# A nanobody against a cysteine-rich repeat protein

The chemical problem at this site is to cover exposed methionine, proline and leucine side chains while accommodating the lysines, glutamines and glutamate around them. The target is a cysteine-rich repeat-containing protein from Gammaproteobacteria, and the binder is a 126-residue nanobody. Nothing here has been made or assayed; structures and binding effects alike are predictions.

Target sequence: MQLAKTATKILCTSLLSFGLIACSGHDPVPESKCGEVVKHAQKVLGAMAPSAGELMSQCKAADDSARGCVMAATKKGALAQCL

Starting nanobody: QVQLQESGGGLVQAGGSLRLSCAASGNGIIVDLMGWYRQAPGKERELVASIFSSGIAFYADSVKGRFTISRDNAKNTVYLQMNSLKPEDTAVYYCAAVVSYITPGGGIIYTDYDYWGQGTQVTVSS

Here is the predicted structure of the unmutated complex.
């Protein structure tokens, strides 16, 4: 089934979870990449950025999907919505 | 146009408390991130506390345990409760926000804009 290969990139929240939409087009990012994630977040958030130490703590506590969301964001508003 | 209205600054004795408020207003906005930043004379502006729309908050090490940031998403308002104030907390405190816009079609336009308030003086006497 050709749809199985394409569908593995997109996770959709079930009907029983009316929360946030989980169907985003970004790749998950492991905790081991938090150095890169923090640097990227600081670059994008600019003057609004928390310290590297604070961002590192949040990065380590986050799941792979949230880290991927941050890495994919190029605008302050989009990055802020990842958290 | 986005406007930030700050209130709650003033003079207080060491050990005392203050509560800062900042309301963001504008047509069709989503407030993605709000926070408080401070600048003392001769120093660079530093993050005090910030809070994302999710409720995730960040604090400077120097204020952890003493300051609490919160937000009311319905009012697009952020609050900073400052307890156990010290003379070194003396600074101009700036509210800041990142917003996105809702389009007529229901989409969201993410921005790189950060808006800053005019600042409010907090003075902590010994």
């Amino acid at each position: 089934m050709q749809l199985a290969k394409t569908a593995t990139k997109i996770l959709c929240t079930s009907l029983l979870s009316f929360g946030l939409i989980a169907c985003s087009g970004h790749d998950p990012v492991p905790e081991s990449k938090c150095g890169e994630v923090v640097k990227h977040a600081q670059k994008v958030l600019g003057a609004m950025a928390p310290s590297a130490g604070e961002l590192m703590s949040q990065c380590k506590a986050a799941d792979d999907s949230a880290r991927g969301c941050v890495m994919a964001a190029t605008k302050k508003g989009a990055l802020a919505q990842c958290l | 146009q986005v406007q930030l209205q700050e209130s709650g600054g003033g003079l207080v004795q060491a050990g005392g408390s203050l509560r800062l408020s900042c309301a963001a207003s504008g047509n069709g906005i989503i407030v993605d991130l709000m926070g408080w930043y401070r600048q003392a004379p001769g120093k660079e502006r530093e993050l005090v506390a910030s809070i994302f729309s999710s409720g995730i908050a960040f604090y400077a090490d120097s204020v952890k345990g003493r300051f609490t940031i919160s937000r009311d998403n319905a009012k697009n308002t952020v609050y900073l409760q400052m307890n156990s104030l010290k003379p070194e907390d003396t600074a101009v405190y700036y509210c800041a926000a990142v917003v996105s816009y809702i389009t007529p079609g229901g989409g969201i336009i993410y921005t790189d804009y950060d808006y800053w308030g005019q600042g409010t003086q907090v003075t902590v006497s010994s």

Numbering runs sequentially along each chain. Each variant carries one or two swaps and is compared with the parent sequence, the best design up to that point.

## CDR2 and the target's C-terminus

What I56L and F58Y do together is reduce predicted binding. The binder's F58 lies across target P50, E54, L55, Q58 and the terminal L83, and its I56 meets target Q58 and L83. Both replacements lose L83, and the tyrosine also loses L55, so poorer coverage of these leucines is a plausible cause.

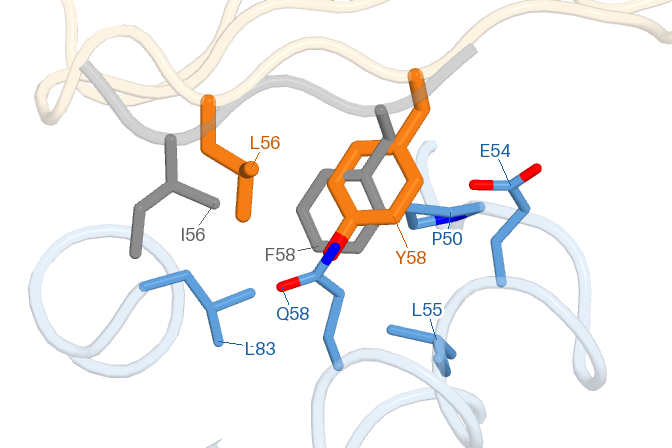
F58Y and I56L beside target P50, E54, L55, Q58 and L83, with old side chains gray, new ones orange and target residues blue. Each close-up shows one of several predicted models, with close polar atoms joined by dashes; the text follows the consensus of the predictions, so the two can differ.

S54N with Y59L, both in CDR2, seems to diminish modelled affinity. The asparagine keeps serine's hydrogen bond to the backbone of target L83, and position 59 only grazes target E54 either way. The binder's F58 slips off target L55, which may matter more than either direct contact.

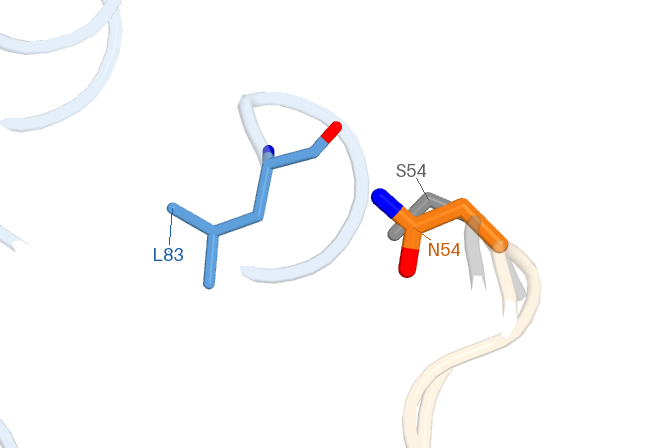
S54N beside target L83.

If F52Y is introduced, binding is predicted to improve. Tyrosine rests against target A80 and L83 just as phenylalanine does. Its hydroxyl may suit a partly exposed position, but the contacts do not explain the gain. F52Y joins the parent sequence.

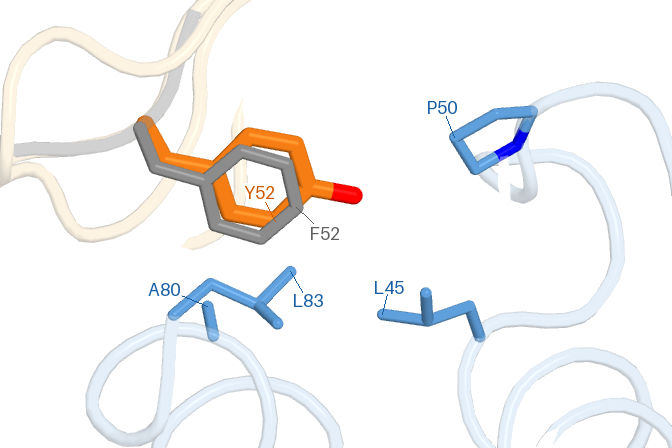
F52Y with target L45, P50, A80 and L83.

## Around the target's lysines and Q81

For S53I with D114E, predicted affinity is improved over the parent sequence. In CDR2, isoleucine trades serine's hydrogen bond to target Q81 for side-chain packing on the same residue. In CDR3, the longer glutamate keeps aspartate's contact with target M48 and salt bridge to K76. The binder's D112 now pairs with that lysine too, although its T111 loses a backbone bond there. Better packing or charge pairing could be responsible, and both swaps carry forward.

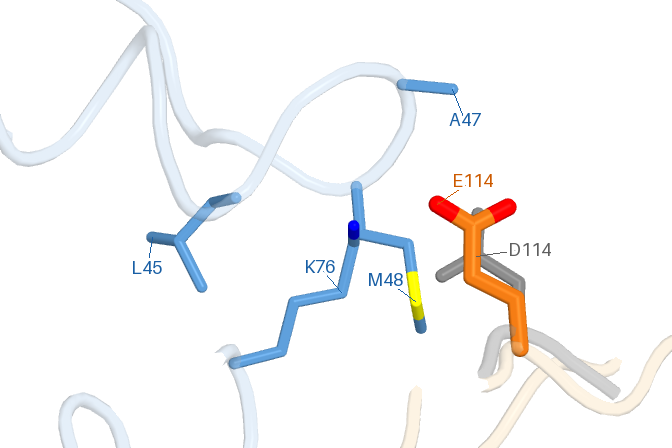
D114E with target L45, A47, M48 and K76.

After I109A, the binder is expected to bind as before. Neither side chain at this CDR3 position makes lasting contact with the target, so there is presumably little to lose. The parent sequence stays.

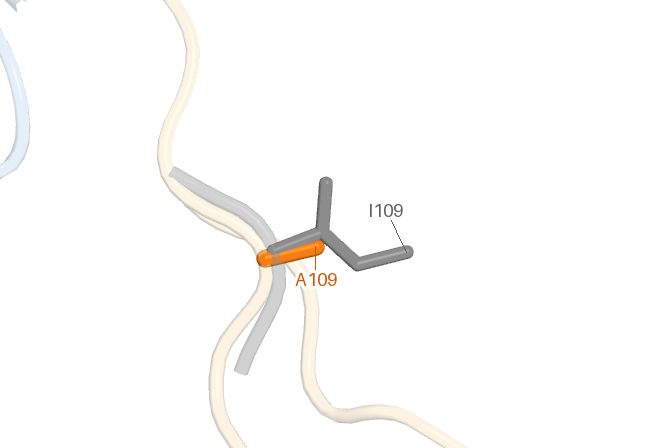
I109A, with no target residue near enough to draw.

What A57K and T111D do is leave predicted binding as it was, and neither is kept. Alanine 57 in CDR2 only brushes target E54, and lysine finds no stable partner. Position 111 in CDR3 bonds to target G77 backbone to backbone, which aspartate does just as threonine does.

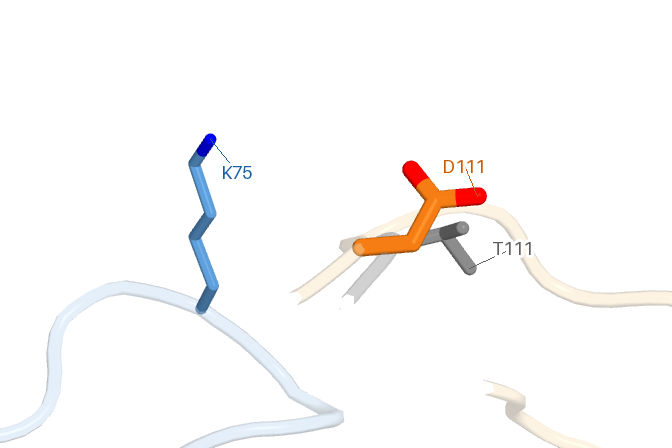
T111D near target K75.

D32N with L33E, in CDR1, seems to lower modelled affinity. Asparagine preserves the hydrogen bond to target Q81, but glutamate largely gives up leucine's hold on target M48 and A80. A charge is probably unwelcome against these nonpolar side chains, though the pair does not isolate that effect.

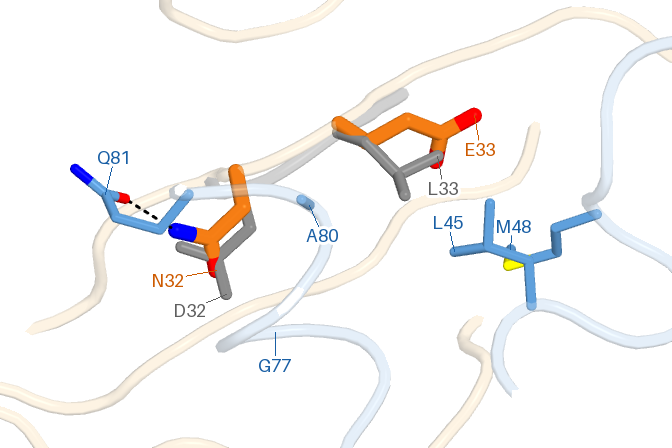
D32N and L33E with target L45, M48, G77, A80 and Q81.

If S54G and T111D go in together, binding is expected to improve. Glycine bonds to the backbone of target L83 through its own main chain, while position 111 keeps its bond to target G77. Glycine's flexibility may let CDR2 settle against the terminus. T111D made no evident difference alongside A57K, which points toward the glycine without proving it. Both enter the parent sequence.

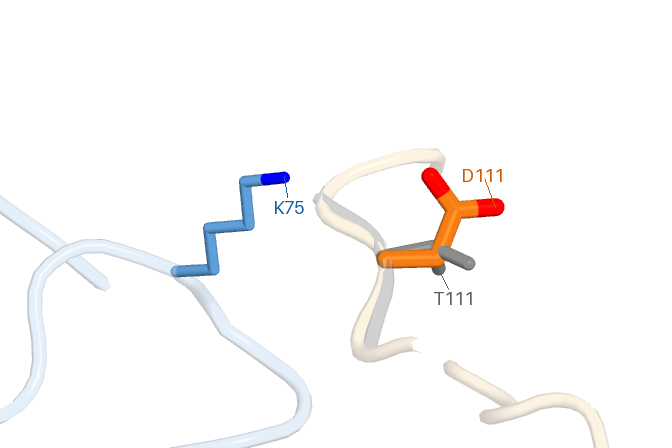
T111D next to target K75.

With D32G and Y110H, predicted affinity is retained, and the parent sequence stands. Glycine surrenders aspartate's contacts with target G77 and Q81, including the hydrogen bond. In CDR3, histidine keeps tyrosine's contacts with target A78 and Q81 and adds G77, while the binder's D111 gains a salt bridge to target K75. These losses and gains may cancel.

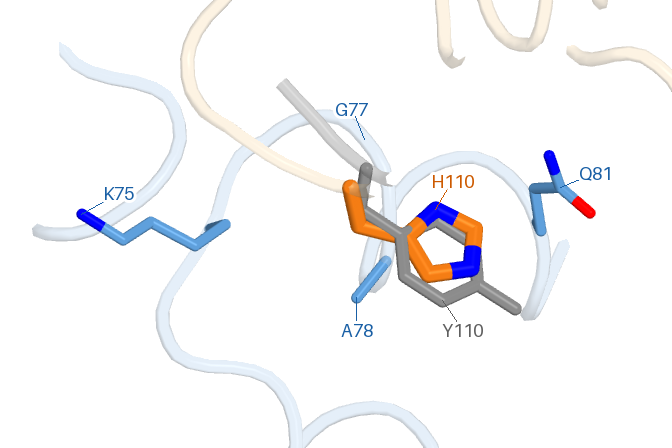
Y110H with target K75, G77, A78 and Q81.

## The proline and leucine patch and its surroundings

After F58Y alone, the binder is predicted to bind more loosely. The ring still reaches target P50, E54, L55 and Q58 but loses L83, and the binder's Y59 loses its backbone hydrogen bond to target E54. A single hydroxyl apparently disturbs the fit here, unlike at binder position 52.

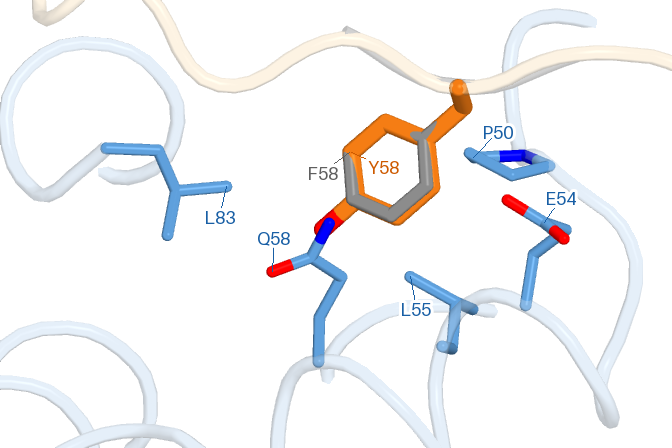
F58Y with target P50, E54, L55, Q58 and L83.

What F58I and Y110W do is weaken predicted binding. Tryptophan adds contact with target G77 and a hydrogen bond to Q81, but isoleucine reaches neither target L55 nor L83, and the binder's G54 loses its backbone bond. Hydrophobicity without the ring's reach is probably insufficient.

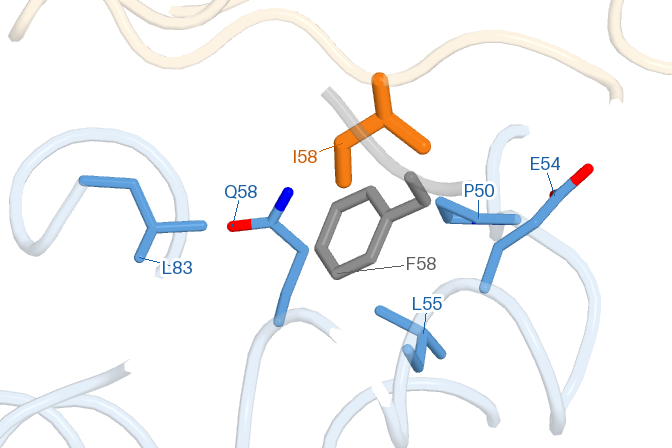
F58I with target P50, E54, L55, Q58 and L83.

D32N with I53R seems to reduce modelled affinity. Asparagine still hydrogen-bonds to target Q81, though its packing shifts from G77 and Q81 to A80. Arginine abandons isoleucine's contact with that glutamine, and the binder's G54 and Y59 lose their backbone bonds. CDR2 appears less well seated, but D32N has now featured in two variants predicted to be weaker, so either swap could be responsible.

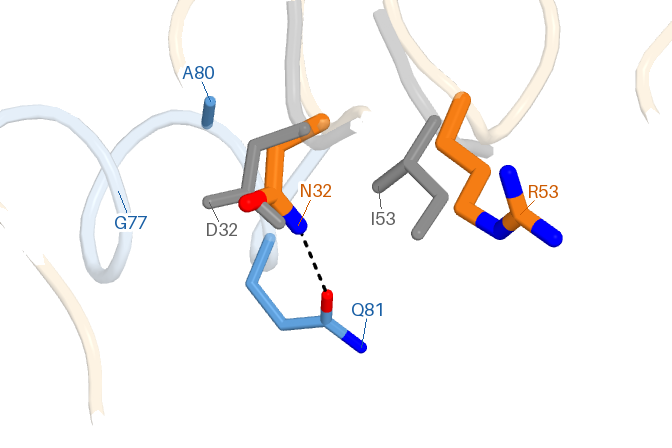
D32N and I53R with target G77, A80 and Q81.

If S50N and Y110I are introduced, predicted binding stays about the same, and neither is adopted. In CDR2, serine only skims target P50, whereas asparagine bonds to the backbone of target M48. Isoleucine keeps target A78 and exchanges Q81 for K75 and G77, while the binder's S100 picks up Q81. Position 110 evidently need not be aromatic in this setting.

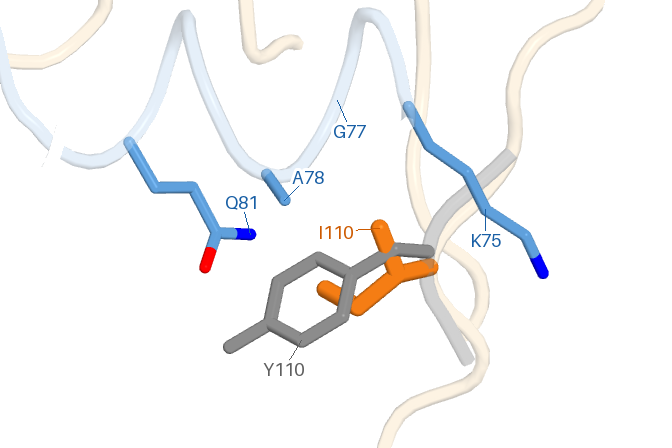
Y110I with target K75, G77, A78 and Q81.

For F58V, predicted affinity is diminished relative to the parent sequence. Valine holds target P50 and E54 but falls short of L55, Q58 and L83. This single swap supports the idea that the patch needs a broad side chain.

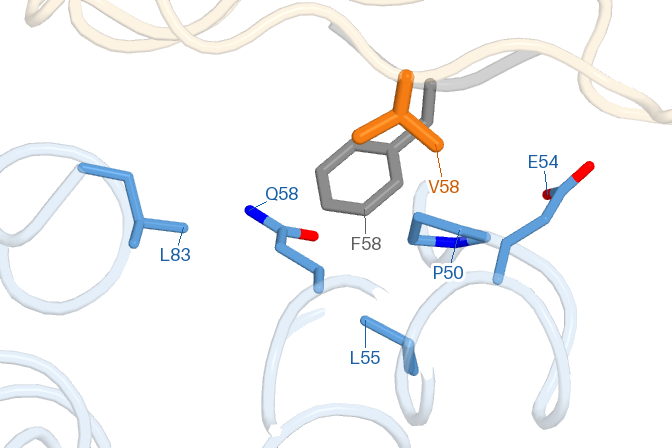
F58V with target P50, E54, L55, Q58 and L83.

After Y52W and A96V, the binder is expected to bind less tightly. Tryptophan adds target L45, P50 and L79 to tyrosine's contacts, and valine in CDR3 closes on target M48, which alanine scarcely reaches. However, the binder's framework Y37 shifts its hydrogen bond from target M48 to A47, its L47 leaves target P50, and its G54 loses target L83. The added bulk may displace the arrangement it was fitting into.

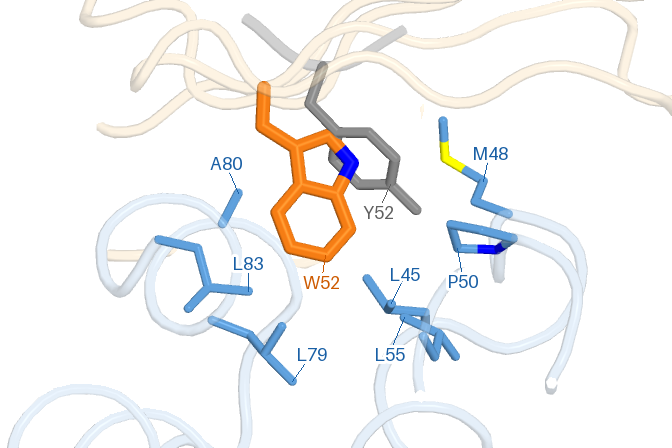
Y52W with target L45, M48, P50, L55, L79, A80 and L83.

What D32L and F58R do is sharply reduce predicted binding. No reliable bound arrangement emerges, so new contacts cannot be read. Leucine cannot make aspartate's side-chain hydrogen bond to target Q81, and arginine would bring charge to the leucine patch; either might contribute.

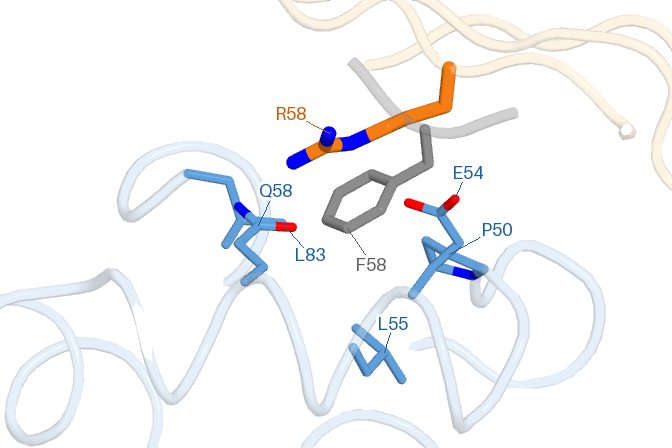
F58R with target P50, E54, L55, Q58 and L83.

F58S with E114R seems to diminish modelled affinity greatly. Serine touches target P50 and hydrogen-bonds to Q58 but leaves both leucines behind. Arginine retains target M48 but loses the salt bridge, replacing the partner of target K76 with a like charge. Two separate parts of the interface probably suffer at once.

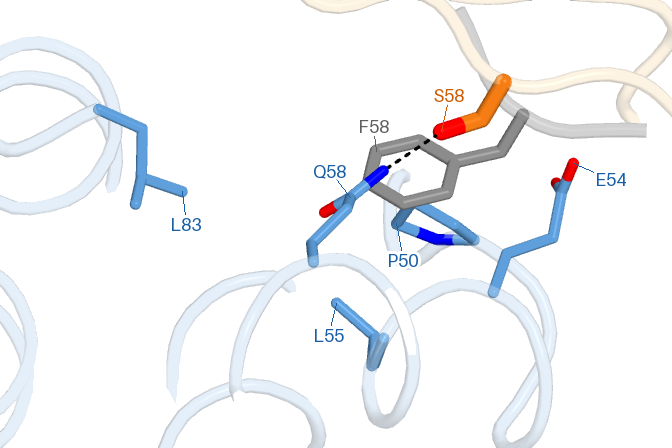
F58S with target P50, E54, L55, Q58 and L83.

## The whole interface

The best design carries F52Y, S53I, S54G, T111D and D114E. It is predicted to bind far better than the starting nanobody, with a confidently modelled interface.

Final nanobody: QVQLQESGGGLVQAGGSLRLSCAASGNGIIVDLMGWYRQAPGKERELVASIYIGGIAFYADSVKGRFTISRDNAKNTVYLQMNSLKPEDTAVYYCAAVVSYITPGGGIIYDDYEYWGQGTQVTVSS

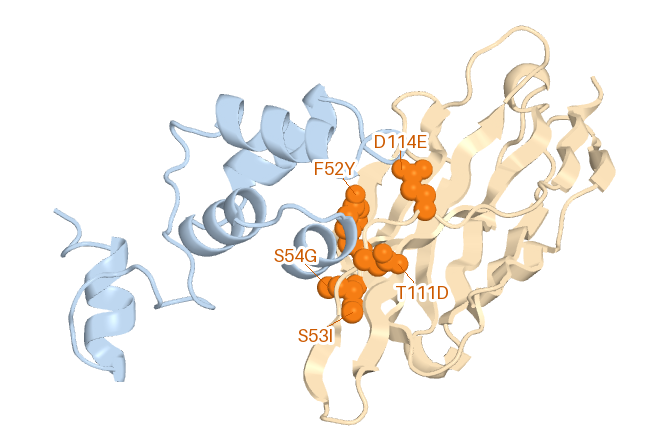
The final complex, with the target pale blue, the binder pale orange and the changed side chains as orange spheres.

The predictions favor phenylalanine at binder position 58, spanning target P50, L55 and L83. Every variant replacing it fares worse, including tyrosine and valine on their own. Nearby, they favor tyrosine at binder position 52 and, with less certain individual credit, isoleucine at 53 and 56 and glycine at 54.

Target M48 is held by the binder's L33, Y37 and V98, while target K76 pairs with the binder's acidic D112 and E114. Binder positions 109 and 110 look more forgiving. The predictions argue against charge on the nonpolar patches, a positive residue facing target K76, and extra bulk that gains contacts while disrupting backbone hydrogen bonds.